# Mutations in a minibinder against a Parapedobacter DUF4468 protein

The starting design is an 87-residue minibinder that lays its second and third helices, along with a loop, against a DUF4468 domain-containing protein from Parapedobacter.

Target sequence: MVDLVVMFVAGMAIGHGNPLKDDVGYDGGQFSVDQRGKFVVYHSEILPTEVSFSDVQVQLNAFLISRGNETELKGATRLESKGRVSMKKHAGIGNHVAGDIHYTLVVEDKDEELNYWFTDLTYQPYRNDRYGKRVKATASPIPLERQTSKINEHVWKKQKTYAYEAIDEMAGQVLTQLKAAGKPKVIITRMEE

Starting binder: HLSLAEQFRRNLEILEQFLEQFRELRRNGGAGTSLSLEYIDDVIEILEEFIARAKGYEDEEDEEIIEKIVEDQREIIEELRQIMARQ

In silico complex, binder last:
């Protein structure tokens, strides 16, 4: 069992007198950084007492399967799901014109709280081939923690911001599912004219 | 061979040449490259900001400060050369 310990690496960035550097923050940006040095988007909720983790599993599993996620139940109080989200905003390096963020979502009922977090975040860039077809630009997704060159550092900083926005949007969709857990579904039938 | 001040001025000229090269690429839609227009625009913005800030140090007397700027100029120039060499 992996304990969730989200440790913020306190910004110990000390300016070293280079007047042309304007980025003194550490490489996490809006992301939290865990003990492994990996980016994390962490959330915690308190569910109504009548809602069990089993209710959460049913609701989330249906949603995650509908998105094509690879989801695994890890015992009675934990769910892990691998998925991806398309980036709505994109700042590609070179010929990269679009991208997905791949993630691992973990949901765990512990210490009277439902915790859910996104980790193992990677970026899959796409390019257009000579026929205009969208193809993967790299053989493997790129960890968001990867360092870049000075010329690309600002582009990559924008890209990490857009990646955070994509994951944050997905986190909002997960929250919507959590709030729906255990409730009777209301079926609304519409007559298309 | 060259003093730090001469290296600074030479490197600034080289950076301005790259900036004009990327501006021309933007005007011709990236012709002859696989670079996206969005990336070309981002590189132009970065070069404009770096060059403008570097010019503010043209009369700087602290050699330690100038040396750090020259080091950054060299790194950026080498990166730009590699980007263009792949095209």

The binder's Tyr39, Asp42, Val43, Ile46, Ile76, Glu79 and Leu80 meet a mostly helical stretch of the target, from Ser149 to Lys158. Its Phe50, Arg53, Tyr57, Ile65 and Ile69 gather around target loop residues Pro19 and Leu20, while its Leu35 and Ser36 reach another target loop at Gly94.

All structures and binding changes here come from computational prediction and scoring, not from experiments. Each candidate is made from, and compared with, the best design so far, called the template. Mutations are always in the binder.

## Ser34Gly

What follows when loop residue Ser34 becomes glycine? The mutation is predicted to be about neutral, and the template stays. Serine only grazes the target's Asn95, and glycine grazes Gly94 and Asn95. The pose shifts and binder Ser36 loses its backbone hydrogen bond to target Gly94, at no evident net cost.

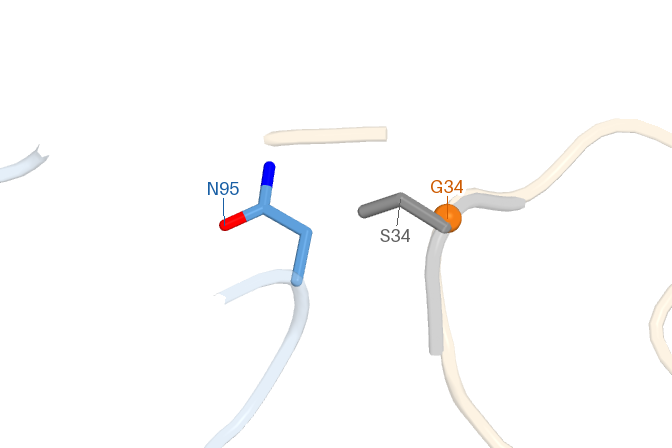
Ser34Gly beside target Asn95, with the old side chain in gray, the new residue in orange and the target in blue. These views use one predicted model apiece and draw its polar contacts as dashes; the text follows the consensus of the predictions, so the two can differ.

## Tyr39Arg and Glu75Asp

How does Tyr39Arg fare together with Glu75Asp? The candidate is inferior by the score. Tyr39 rests against the target's Ile93, Gly94, Asn152 and Val155 and hydrogen-bonds to Asn152, whereas Glu75 hardly reaches target Lys150. Losing the ring is the likelier cause, but the candidate has no reliable pose to check.

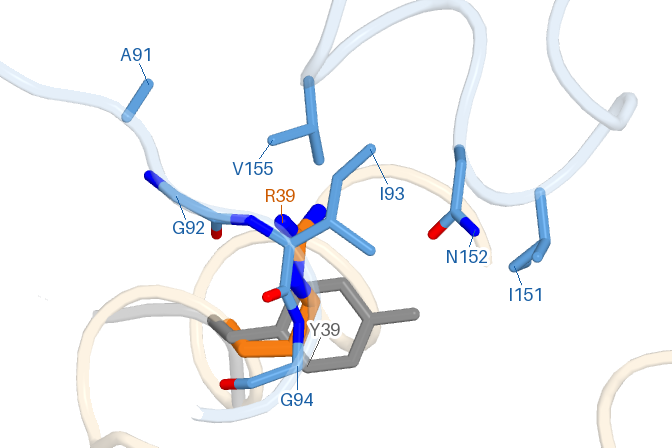
Tyr39Arg with target Ile93, Gly94, Asn152 and Val155.

## Glu45Tyr and Ile83Gln

Do Glu45Tyr and Ile83Gln help or hurt? Together they are expected to hurt. Glu45 has no consistent target partner, and Ile83 only brushes target Ile151. With the new pose uncertain, these sparse contacts do not explain the result.

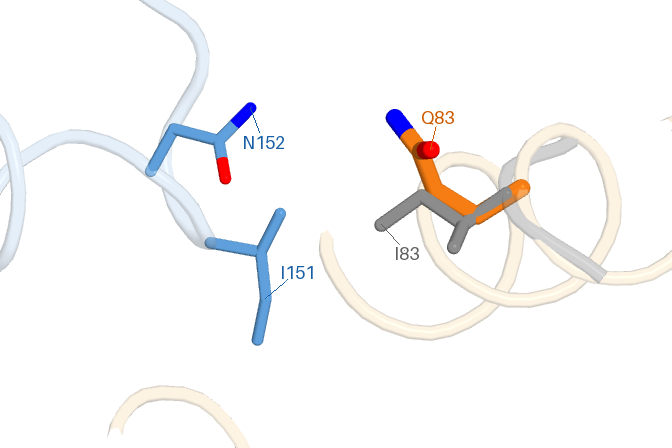
Ile83Gln near target Ile151 and Asn152.

## Glu75Lys and Leu80Arg

What do two positive charges, Glu75Lys and Leu80Arg, do on the third helix? They are predicted to be deleterious, and the binder cannot be placed reliably. Lysine may repel target Lys150, while arginine replaces a hydrophobic contact with target Ile151. Either could be responsible.

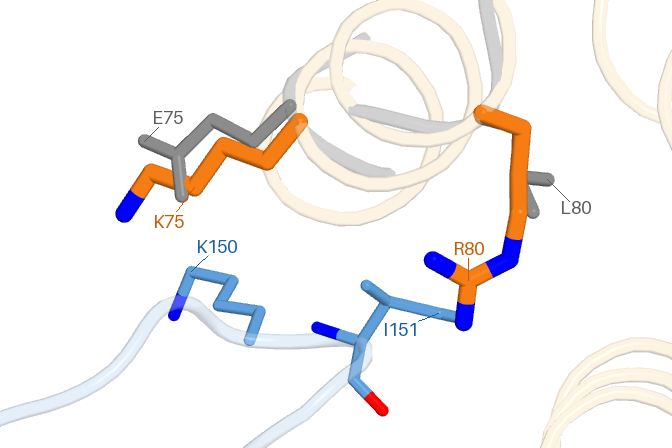
Glu75Lys and Leu80Arg with target Lys150 and Ile151.

## Glu75Trp

And if Glu75 alone becomes tryptophan? This candidate is expected to be a weaker binder. Its pose is unresolved. Although glutamate makes little contact with target Lys150, its charge may be useful there, or the large indole may fit poorly.

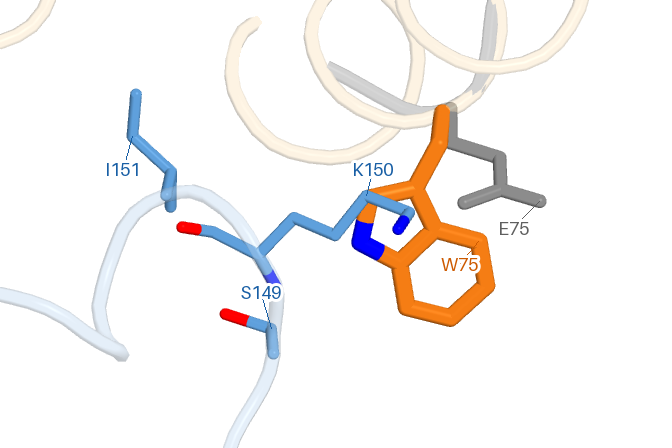
Glu75Trp beside target Ser149, Lys150 and Ile151.

## Tyr39Glu and Arg53Lys

Where does Tyr39Glu with Arg53Lys rank? It is inferior by the score, with no dependable pose. Besides removing the tyrosine ring, it replaces an arginine that lies against target Leu20, hydrogen-bonds to its backbone and forms a salt bridge with target Asp22. Lysine keeps the charge but may not bridge both partners.

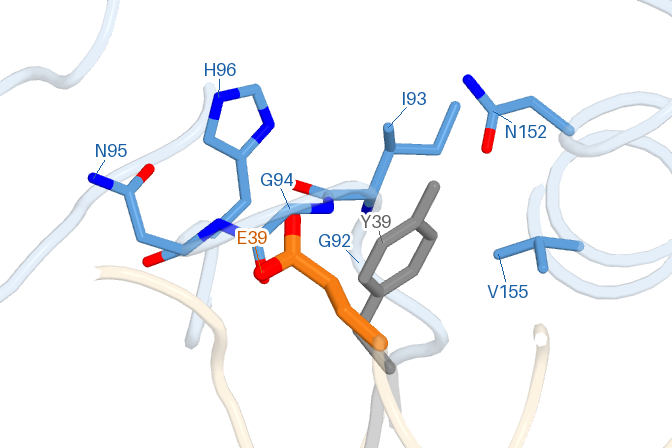
Tyr39Glu with the target loop from Gly92 to His96, plus Asn152 and Val155.

## Tyr39Asn

Can asparagine stand in for Tyr39? The mutation is predicted to be deleterious. No clear pose emerges, but this single change suggests that an ability to hydrogen-bond is not enough. The ring's reach and packing between target Ile93 and Val155 probably matter.

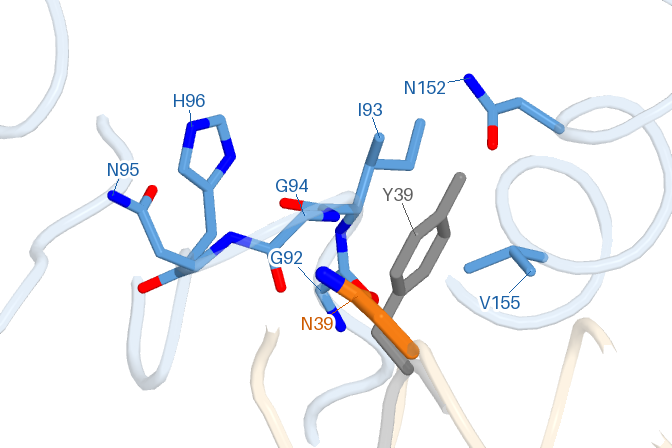
Tyr39Asn among target Ile93, Gly94, Asn152 and Val155.

## Asp42Pro and Asp72Lys

What comes of combining Asp42Pro with Asp72Lys? The pair is expected to hurt, and leaves the binder's placement uncertain. In the template, Asp42 forms a salt bridge with target Lys158, and Asp72 forms one with target Lys150. Both acids are removed, and proline may also distort the second helix.

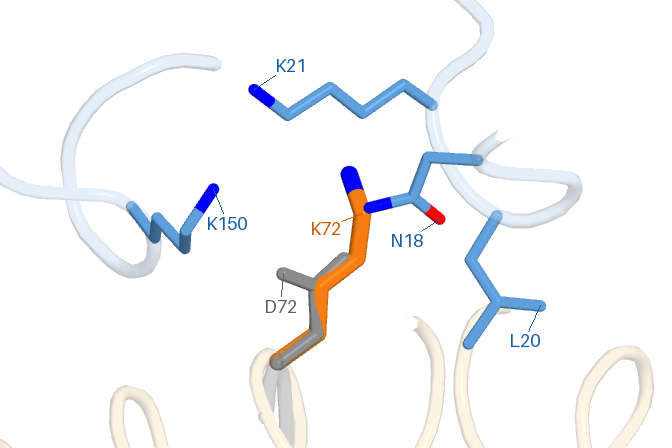
Asp72Lys with target Asn18, Leu20, Lys21 and Lys150.

## Asp72Ile

How does isoleucine do in place of Asp72? A weaker binder is expected. The pose is unreliable, but a hydrocarbon side chain can supply neither aspartate's hydrogen bond to target Asn18 nor its salt bridge to target Lys150, which may explain the loss.

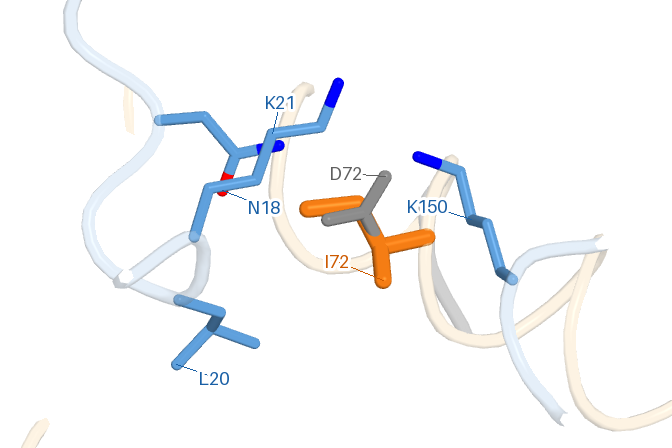
Asp72Ile near target Asn18 and Lys150.

## Asp72Glu and Ile83Phe

What about Asp72Glu paired with Ile83Phe? This candidate is inferior by the score and has no settled pose. Glutamate keeps the charge but may be too long for the site between target Asn18 and Lys150. Alternatively, phenylalanine may crowd target Ile151.

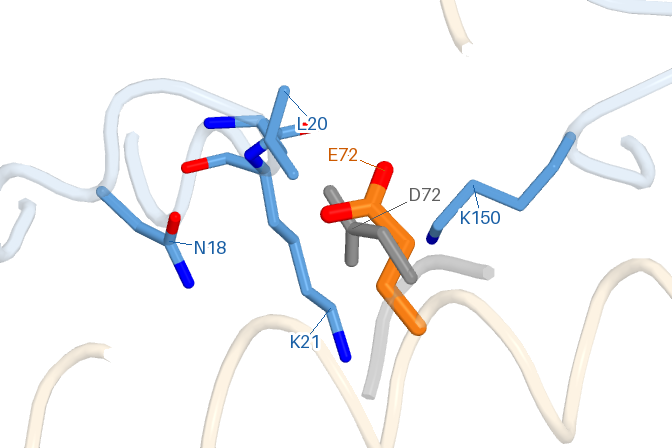
Asp72Glu beside target Asn18, Leu20, Lys21 and Lys150.

## Ile46Phe

What happens when Ile46 becomes phenylalanine? The candidate is expected to be a much stronger binder and becomes the template. Isoleucine lies against the target's Ile151 and His154, whereas phenylalanine lies against Lys150 and Ile151. The broader ring plausibly covers this nonpolar patch better, since lysine offers a hydrocarbon stem as well as a charge.

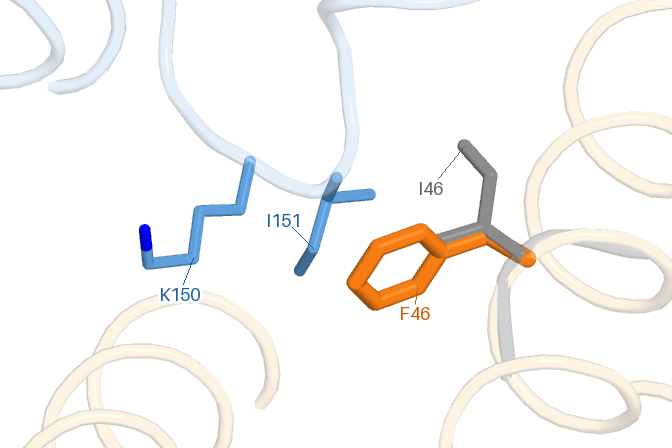
Ile46Phe with target Lys150 and Ile151.

## Tyr39Ser and Ile69Phe

With Phe46 in place, how do Tyr39Ser and Ile69Phe fare? They are predicted to be strongly deleterious, and no trustworthy pose results. Serine is probably too small to replace the tyrosine's packing, and phenylalanine may not fit where Ile69 meets target Pro19 and Leu20. Their effects cannot be separated.

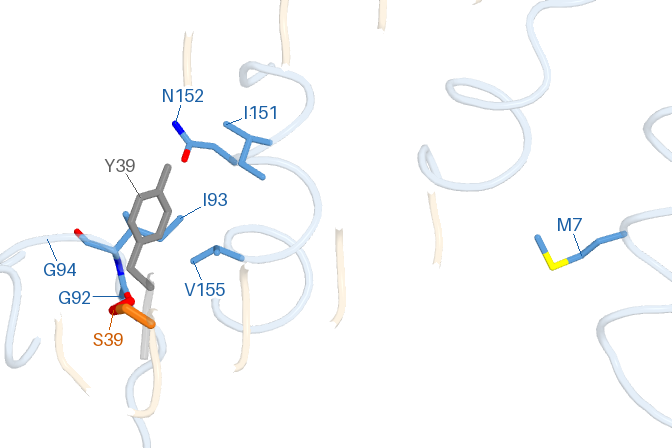
Tyr39Ser near target Ile93, Gly94, Asn152 and Val155.

## Lys68Leu

Does it matter if Lys68 becomes leucine? The mutation is expected to hurt greatly. In this template the lysine only skims target Gly17 and Asn18, and the candidate's pose is uncertain, so the contacts do not account for so large a drop.

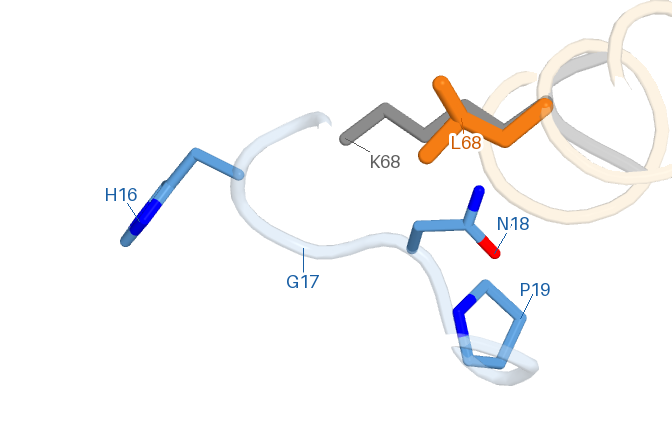
Lys68Leu beside target His16, Gly17, Asn18 and Pro19.

## Phe50Tyr and Leu80Ala

How does Phe50Tyr with Leu80Ala compare? It is superior by the score, and both mutations join Phe46 in the template. Tyrosine keeps the contact with target Leu20, while alanine largely gives up leucine's contact with target Ile151. Binder Ile83 now settles against Ile151, and binder Asp72 shifts its packing from target Lys150 to Asn18. The third helix may sit more favorably, but neither mutation can be credited alone.

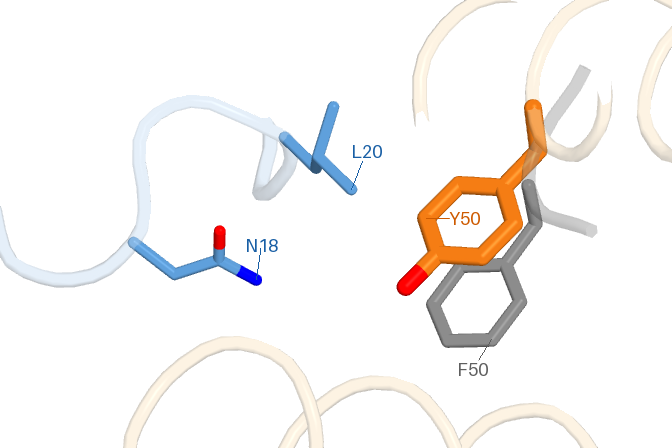
Phe50Tyr with target Asn18 and Leu20.

## Glu79His

What is the effect of histidine in place of Glu79? A much weaker binder is expected. The glutamate hydrogen-bonds to target Ser149 and to the backbone of Lys150, Ile151 and Asn152, where a target helix begins. A carboxylate suits the exposed amides at a helix start. Histidine probably cannot cap them as well, though its placement is unresolved.

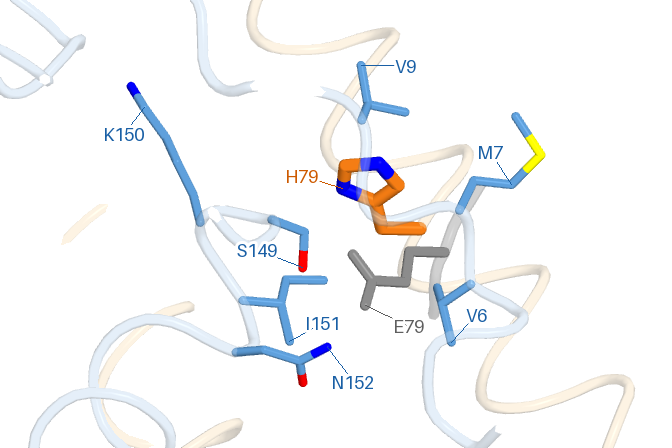
Glu79His near target Ser149, Lys150, Ile151 and Asn152.

## Tyr39Ile

Can isoleucine take over from Tyr39? The candidate is far inferior by the score and lacks a credible pose. Isoleucine is hydrophobic but has neither a flat ring nor a hydroxyl for target Asn152. With the asparagine result, this suggests that the site favors tyrosine's combination of shape and hydrogen bonding.

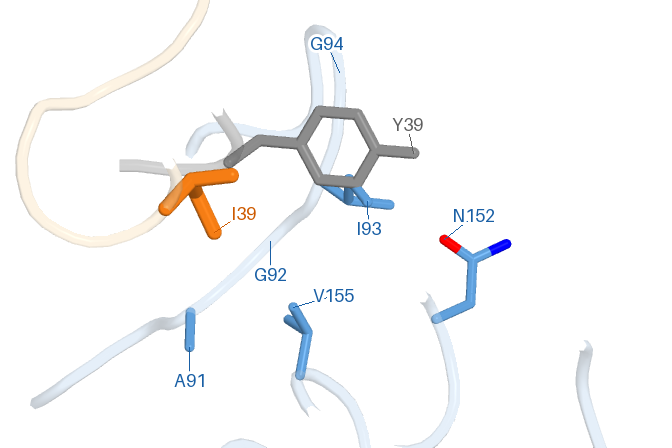
Tyr39Ile with target Ile93, Gly94, Asn152 and Val155.

## Asp42Ser and Tyr57Phe

What do Asp42Ser and Tyr57Phe do together? They are predicted to be highly deleterious. Serine cannot form the salt bridge to target Lys158, and phenylalanine removes the hydroxyl from a ring lying on target Pro19 and Leu20. The lost charge is a plausible cause, but the pose is uncertain and neither mutation is tested alone.

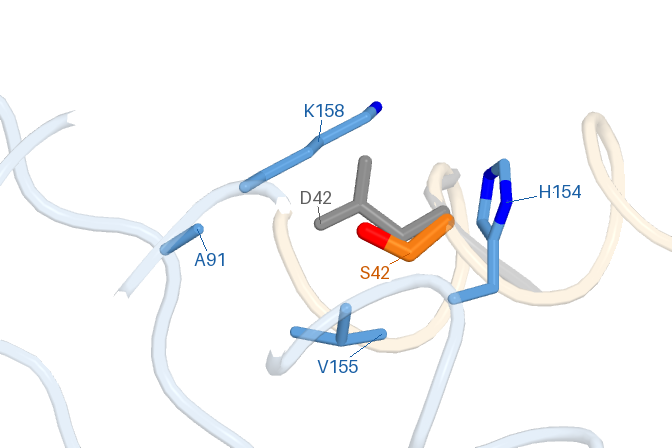
Asp42Ser beside target His154, Val155 and Lys158.

## Leu35Tyr

What if loop residue Leu35 becomes tyrosine? The mutation is predicted to be beneficial and enters the template. Both residues rest on target Gly94, so the contacts do not reveal why. A flat ring may simply lie better against glycine's exposed backbone.

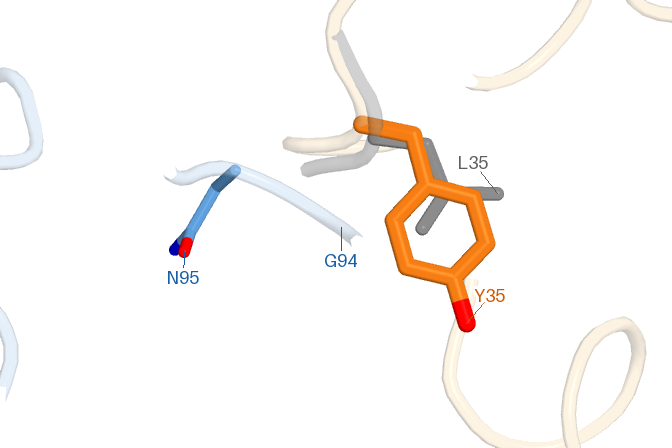
Leu35Tyr with target Gly94 and Asn95.

## The best design and what the target wants

The best design carries Leu35Tyr, Ile46Phe, Phe50Tyr and Leu80Ala. It is far superior to the start by the score, and its interface is predicted with confidence.

Final binder: HLSLAEQFRRNLEILEQFLEQFRELRRNGGAGTSYSLEYIDDVIEFLEEYIARAKGYEDEEDEEIIEKIVEDQREIIEEARQIMARQ

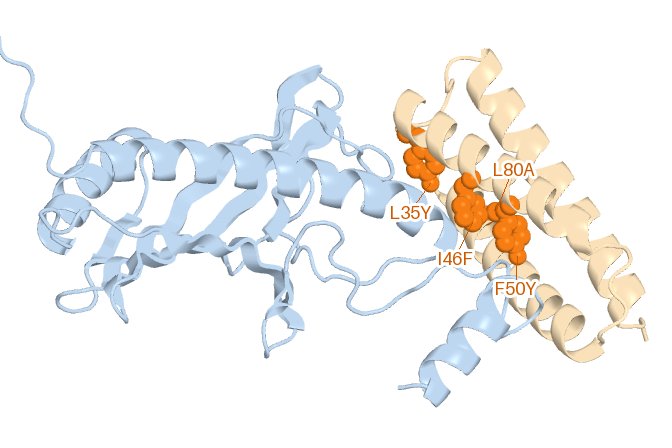
The whole final complex, with the target in pale blue, the binder in pale orange and the side chains that differ from the start as orange spheres.

The predictions favor aromatic binder residues at three positions: phenylalanine at 46 against target Lys150, Ile151 and His154, tyrosine at 39 between the target's Gly94 loop and Asn152, and tyrosine at 35 on Gly94. Binder Tyr50, Tyr57, Ile65 and Ile69 cover target Pro19 and Leu20, although Tyr50 is supported only in combination with Ala80.

They also favor well-placed acids on the binder: Glu79 at the start of the target helix, Asp72 by target Asn18 and Glu75 by target Lys150, with which it forms a salt bridge in the final design. Asp42 and Glu45 both pair with target Lys158, but the evidence for keeping them comes only from double mutations.

The predictions argue against swapping Tyr39 for a nonaromatic residue, trading these acids for uncharged or positive side chains, or putting leucine at 68. As Lys68 and Glu75 show, a binder residue with little modelled contact is not necessarily free to change.